Mutating a minibinder against a Nocardia zinc metallopeptidase

The starting design is a 64-residue minibinder that lays its second helix across a neutral zinc metallopeptidase from Nocardia bovistercoris. All structures and outcomes here come from computation, not from experiment.

The target, possibly a single domain of the protein: MSAQEAAADFTAALNAVDAFWRGHWSQFSNTAYSPPRIVGLYDSNTKRLTCGTEVLGQNAWYCPSGDYLAFDATFMRTFYSYGDAFIYLASAHEFAHAIQNRLGQYNKQNMELQADCLAGAALAGAQRDGLIVAEKGDQQELYNTLKALGDASYTRGANHGSGNDRVAHYNLGVQNGVGRCLKL

The starting binder: MSKYTKKQIKLMIRKKRIMIKDAEEFVDEVFDKGNSEEYQKMIRDANGFILELYLLIDELEKEL

This is the structural model for those sequences.
Amino acid sequence: MSAQEAAADFTAALNAVDAFWRGHWSQFSNTAYSPPRIVGLYDSNTKRLTCGTEVLGQNAWYCPSGDYLAFDATFMRTFYSYGDAFIYLASAHEFAHAIQNRLGQYNKQNMELQADCLAGAALAGAQRDGLIVAEKGDQQELYNTLKALGDASYTRGANHGSGNDRVAHYNLGVQNGVGRCLKL
Amino acid sequence: MSKYTKKQIKLMIRKKRIMIKDAEEFVDEVFDKGNSEEYQKMIRDANGFILELYLLIDELEKEL
Repeated sequence: MSAQEAAADFTAALNAVDAFWRGHWSQFSNTAYSPPRIVGLYDSNTKRLTCGTEVLGQNAWYCPSGDYLAFDATFMRTFYSYGDAFIYLASAHEFAHAIQNRLGQYNKQNMELQADCLAGAALAGAQRDGLIVAEKGDQQELYNTLKALGDASYTRGANHGSGNDRVAHYNLGVQNGVGRCLKL
Repeated sequence: MSKYTKKQIKLMIRKKRIMIKDAEEFVDEVFDKGNSEEYQKMIRDANGFILELYLLIDELEKEL
């Protein structure tokens, strides 16, 4: 996958996820749709970005206090090799946290797995809406991406089981839509 | 092997790093203006460009 393809995928992913939520928002809330702000790429090795008092490291983030998405450049470059599915997943997952914040579900105990479910629902919905080009990733690429993110263990000591949980929640969203994810 | 000398590769990398800095400043300026759909599109496009530059630098660095 070329650098140009990765760049196009990053731009397209953020656009498609926003367009999906914007077009479907009235199904889930009586409030007006309000997209999160986008800080975008930052290099945590050279720039100190904070969310409240927390310094943001090498990851993808949603910052509730600033209502923004941020993506560490090293993190995005490291996981881009898993294919374009990673770029779509990272974008959709962090965007899902912004959605959770608007719906009063951000600080729930199952927040991360619910975000995976919402990401699956949004990406599948965006694809059905024609917002995503059909050649983006396959199930194996998706599985490898979610497994790698789960195996990195974001503090849980996770292994193949954590990746499986993430894949299962993602697939729940793909198959059943946003409404099912909100019942988690 | 590489079509370029080490010196040429280092120059190509330096130029791309300057382009990244310029694009990051552009993002900061737009971010400060607001969150309109037009501003969001500008930021998305700029961030795609920044990612492309980082990846091209990675490719060039493999040849040093």

Along that helix, binder Ile43, Ile50 and Leu51 cover a hydrophobic patch that includes target Phe10, Ile38 and Leu41, while binder Tyr54, Leu55 and Asp58 gather around target Arg77. From the first helix, Phe31 rests on the target loop at residues 37 to 39, and Asp28 forms a salt bridge with target Lys47.

The first variant changes binder phenylalanine 31 to leucine and asparagine 47 to serine, and is predicted to strengthen binding. Leu31 keeps only target Val39 among the ring's former partners. Ser47 still touches target Phe10 but, in this model, lacks asparagine's hydrogen bond to the target Leu41 backbone. Binder Arg44 and Tyr54 gain packing, so smaller side chains may let the helix settle closer. Both mutations are carried forward.

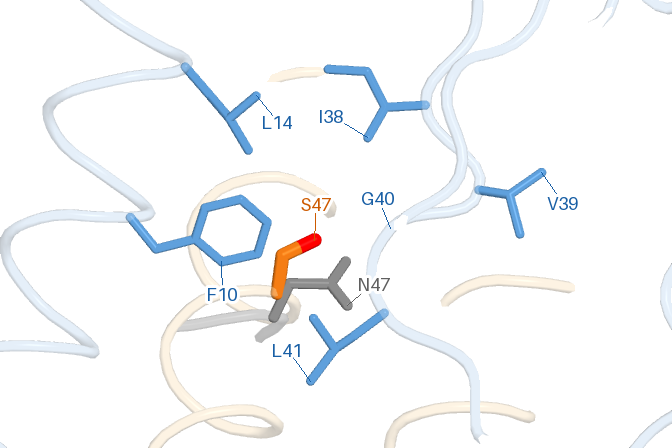
Asparagine 47 (gray) to serine (orange), with target residues including Phe10, Gly40 and Leu41 in blue. These views use one predicted model apiece and draw its polar contacts as dashes; the text counts only contacts that most of the models share.

Changing isoleucine 43 to glutamine and glutamate 52 to threonine gives a large predicted loss. Ile43 lay against target Ile38, and Glu52 against target Ala3, Gln4 and Ala7. The variant cannot be placed reliably on the target, so its new contacts are unknown, and it is dropped.

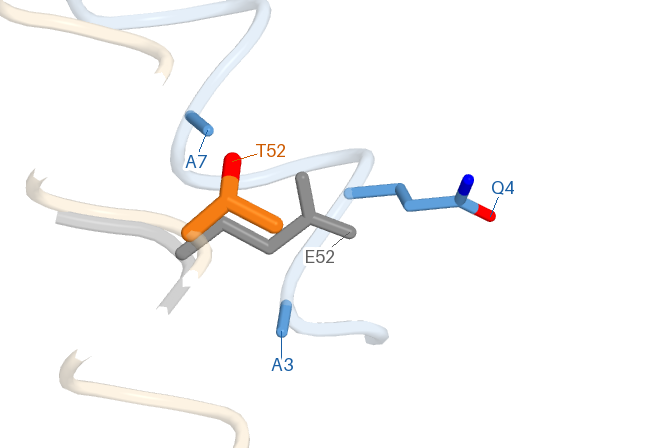
Glutamate 52 to threonine, beside target Ala3, Gln4 and Ala7.

With glutamate 37 to glutamine and arginine 44 to leucine, computed binding goes down. Neutral Gln37 still touches target Arg22 but gives up the salt bridge. Leu44 stays on target Leu14 and Ile38 while losing arginine's hydrogen bond to target Asn15. Either loss could matter, and neither mutation is kept.

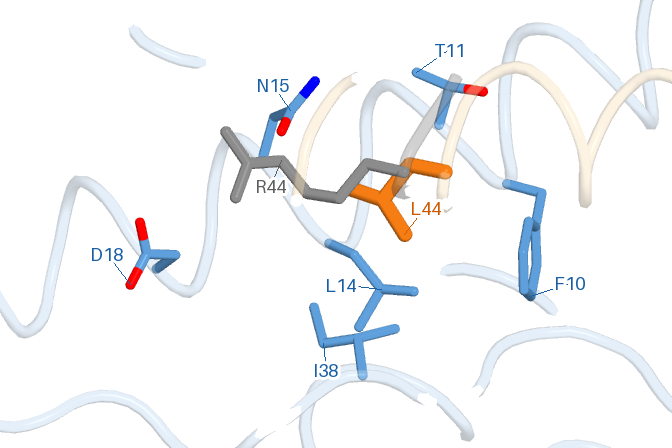
Arginine 44 to leucine, among target Thr11, Leu14, Asn15 and Ile38.

Aspartate 45 to glutamate with leucine 56 to tyrosine scores about level with the best design so far, which stays in place. Either acid only grazes target Thr11, and tyrosine meets target Ala3 just as leucine does, so the larger side chains find no new partners.

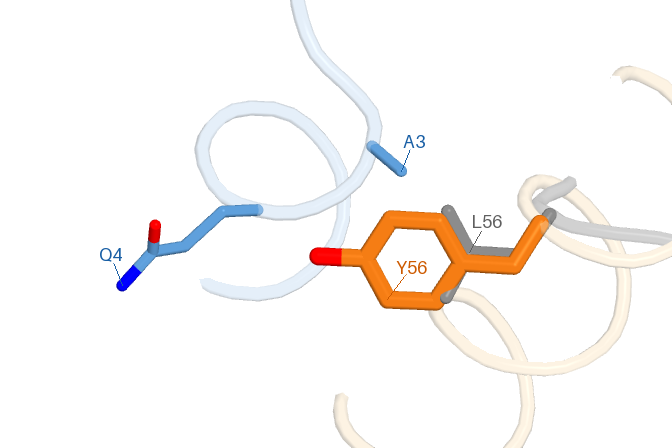
Leucine 56 to tyrosine, near target Ala3 and Gln4.

Mutating tyrosine 54 to aspartate and aspartate 58 to alanine is computed to be strongly unfavorable. The ring had covered target Leu41, Ala73 and Arg77, and binder Asp58 had paired with that arginine. No dependable model of the complex emerges, but an acid at 54 apparently cannot make up for removing both.

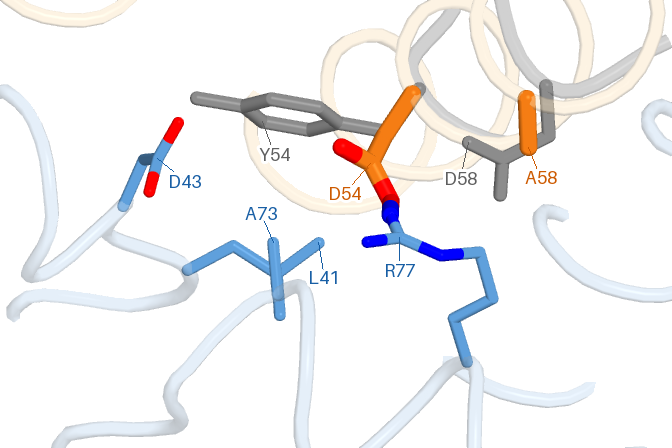
Tyrosine 54 to aspartate and aspartate 58 to alanine, with target Leu41, Asp43, Ala73 and Arg77.

Arginine 44 to isoleucine, made alone, brings a predicted gain and is kept. Arginine's hydrogen bonds go, isoleucine nestles against target Thr11, Leu14, Asn15 and Ile38, and binder Ser47 picks up a hydrogen bond to the target Leu41 backbone. A compact hydrophobic side chain plausibly suits this partly nonpolar spot. The earlier leucine variant may have suffered from leucine's different shape or from its companion mutation at 37.

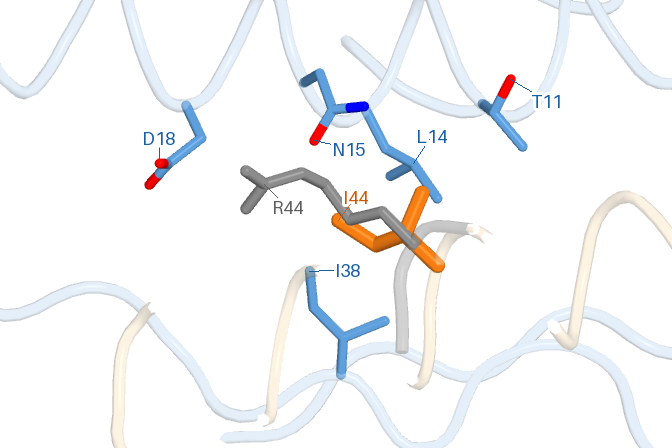
Arginine 44 to isoleucine, among target Thr11, Leu14, Asn15 and Ile38.

Leucine 31 to arginine is predicted to weaken binding. Arginine retains leucine's contact with target Val39 and even adds a hydrogen bond to its backbone, but it brings a positive charge close to target Arg37. Repulsion probably outweighs the new bond, and Leu31 stays.

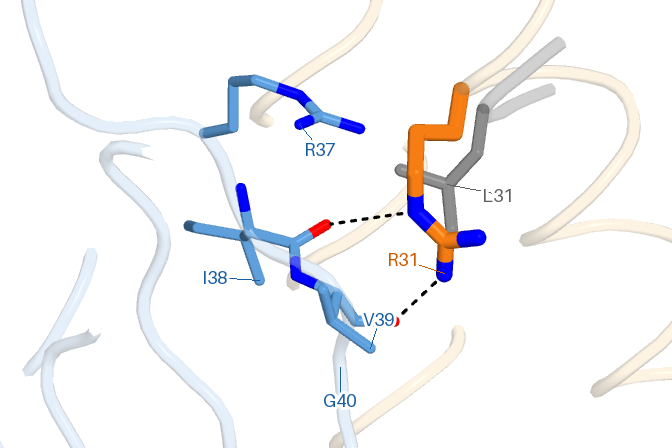
Leucine 31 to arginine, beside target Arg37 and Val39.

Isoleucine 43 to tyrosine scores far below the best design so far. Both side chains contact target Ile38, and the binder's first helix gains some packing, but binder Ser47 loses its hydrogen bond to target Leu41. The bulky ring may disturb how the helix sits, though the contacts hardly explain so large a drop.

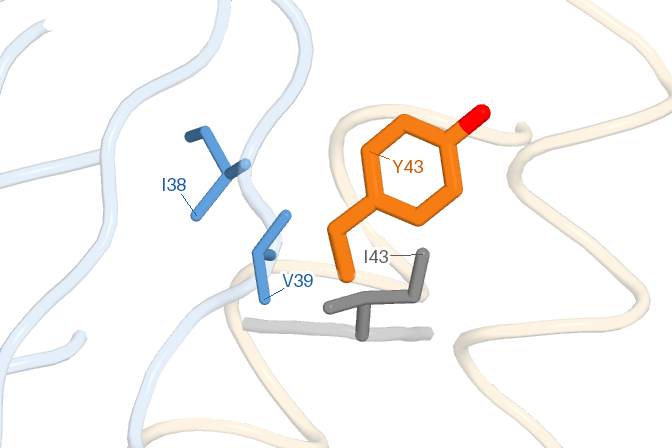
Isoleucine 43 to tyrosine, next to target Ile38 and Val39.

When glutamate 37 goes to proline and aspartate 58 to histidine, computed binding falls sharply. The salt bridges to target Arg22 and Arg77 both disappear: Pro37 scarcely reaches the former, and His58 merely leans on the latter. Binder Tyr54 also slips off target Arg77. Lost charge pairing is a likely cause, though proline may also alter the start of the helix.

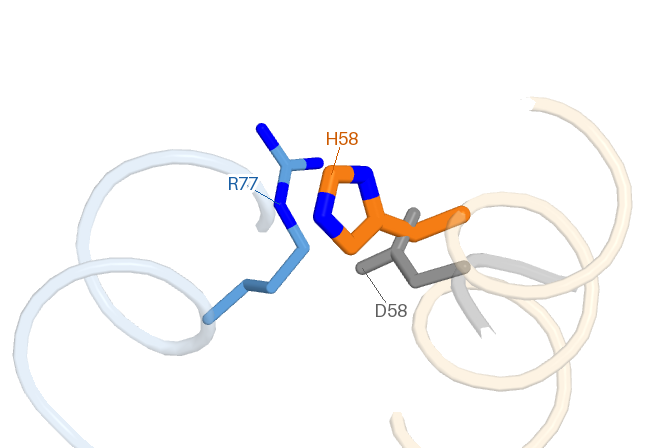
Aspartate 58 to histidine, facing target Arg77.

Glutamine 40 to asparagine with glycine 48 to alanine is computed to be favorable. Where glutamine only brushed the target loop, the shorter Asn40 hydrogen-bonds to the backbone of target Pro36 and Ile38. Ala48 sets a methyl group against target Ala7 and Phe10, which glycine hardly reached, and alanine generally stabilizes helices. Binder Gly34 also gains a backbone hydrogen bond to target Arg37. Either mutation could be responsible, and both are carried forward.

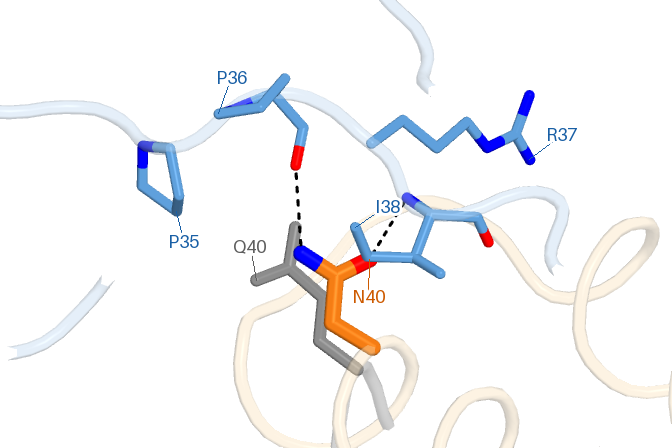
Glutamine 40 to asparagine, along target Pro35, Pro36, Arg37 and Ile38.

Changing asparagine 40 to glutamine and serine 47 to asparagine restores two starting residues and produces a predicted loss. Gln40 bonds to target Asp18 instead of the loop backbone, while Asn47 keeps most of serine's contacts. Binder Leu31 and Gly34 lose their backbone bonds to target Arg37, and binder Asp28 its salt bridge. This points toward position 40, without isolating it.

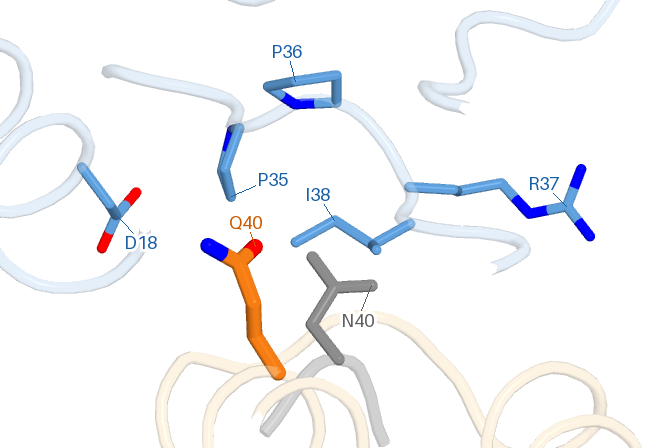
Asparagine 40 to glutamine, with target Asp18, Pro35, Pro36 and Ile38.

Tyrosine 54 to histidine with leucine 56 to isoleucine leaves computed binding essentially unchanged and is not adopted. Histidine loses tyrosine's hydrogen bond to target Asp43 but still lies on target Ala73 and Arg77, while Ile56 draws back from target Ala3. Ring packing at 54 may matter more than the hydroxyl.

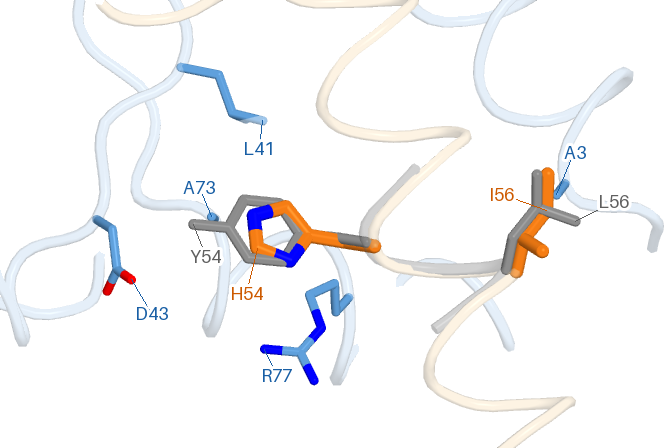
Tyrosine 54 to histidine and leucine 56 to isoleucine, with target Ala3, Asp43, Ala73 and Arg77.

Alanine 48 to serine with leucine 51 to phenylalanine is predicted to be roughly neutral. Ser48 trades packing against target Phe10 for hydrogen bonds to target Thr11 and the Ala7 backbone. Phe51 reaches beyond leucine's partner, target Phe10, to target Ala6, Leu41, Met76, Arg77 and Tyr80. The contacts do not explain why this earns nothing, and the variant is set aside.

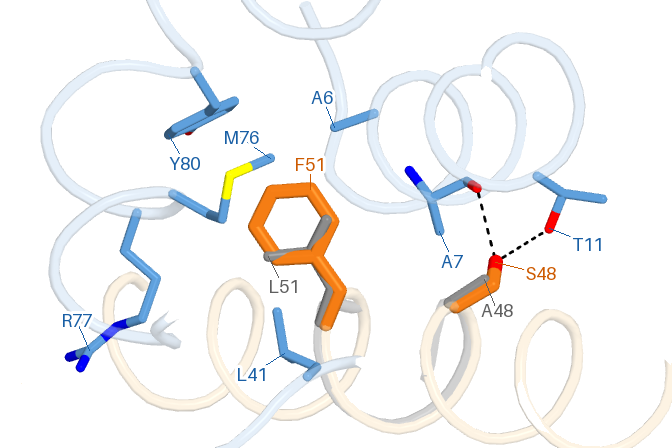
Leucine 51 to phenylalanine and alanine 48 to serine, with target Ala7, Thr11, Leu41, Met76 and Tyr80.

Asparagine 40 to tryptophan with glutamate 52 to glutamine scores below the best design so far. Gln52 keeps glutamate's contacts. Trp40 spreads onto target Leu14, Asp18 and Pro35 and still bonds to target Pro36, but no longer to the Ile38 backbone. The binder also loses its backbone bonds to target Arg37 and its salt bridge to target Arg22, suggesting that the large ring displaces its neighbors.

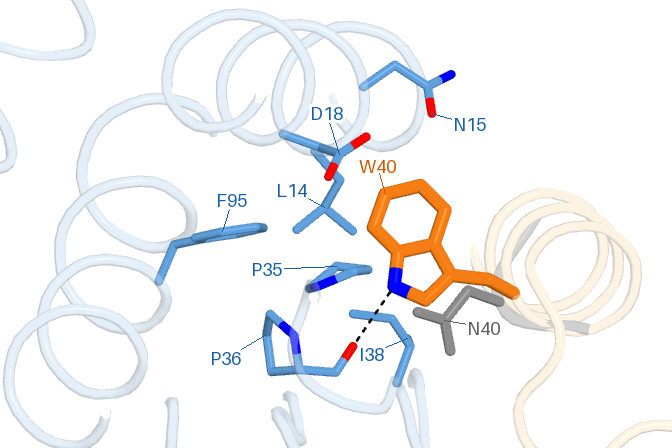
Asparagine 40 to tryptophan, among target Leu14, Asp18, Pro35, Pro36 and Ile38.

Isoleucine 43 to proline is predicted to weaken binding greatly. Contact with target Ile38 nearly vanishes, and binder Leu31 and Gly34 lose their backbone bonds to target Arg37. Proline lacks the backbone hydrogen that a helix needs, so it probably distorts this stretch as well as removing packing.

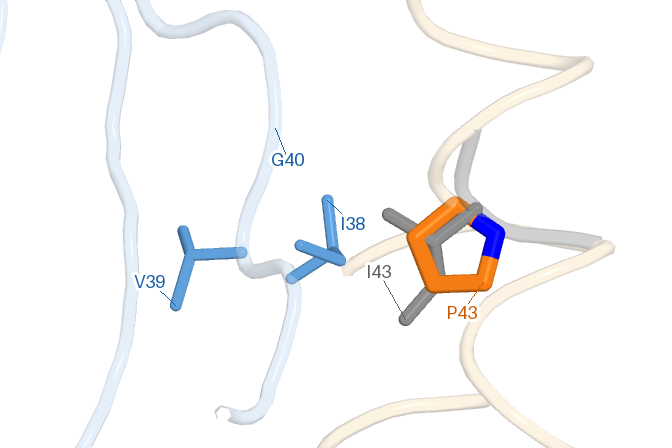
Isoleucine 43 to proline, beside target Ile38, Val39 and Gly40.

The best design overall carries Leu31, Asn40, Ile44, Ser47 and Ala48. It scores far above the starting design, and its interface is predicted with confidence.

Its sequence: MSKYTKKQIKLMIRKKRIMIKDAEEFVDEVLDKGNSEEYNKMIIDASAFILELYLLIDELEKEL

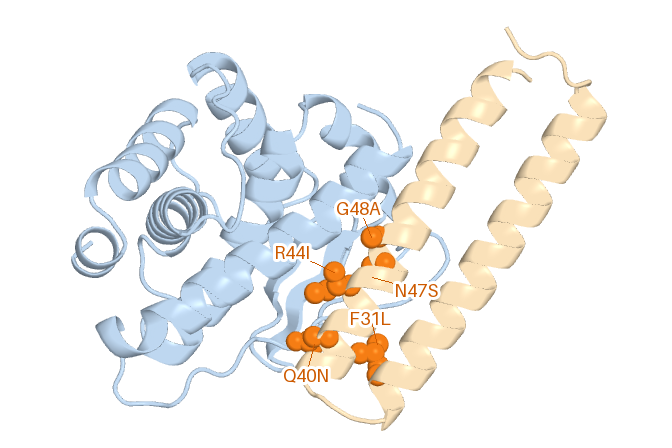
The final complex, with the target pale blue, the binder pale orange and the side chains that differ from the start as orange spheres.

Against this target, the predictions favor a helix with compact hydrophobic side chains over target Phe10, Leu14 and Ile38. Isoleucine at binder positions 43 and 44 has the clearest support, with Ala48 and Leu51 extending that surface. Short polar residues, Asn40 and Ser47, appear suited to bonding with the target loop's backbone, although neither is tested alone. Around this center, the predictions favor leucine at binder position 31, a ring at 54, and acids at 37 and 58 facing target Arg22 and Arg77, with the ring and acids inferred from paired mutations. They disfavor arginine at 31, tyrosine or proline at 43 and, less certainly, longer side chains at 40. Binder positions 45 and 56 seem tolerant, and added contacts, as with phenylalanine at 51, need not raise predicted binding.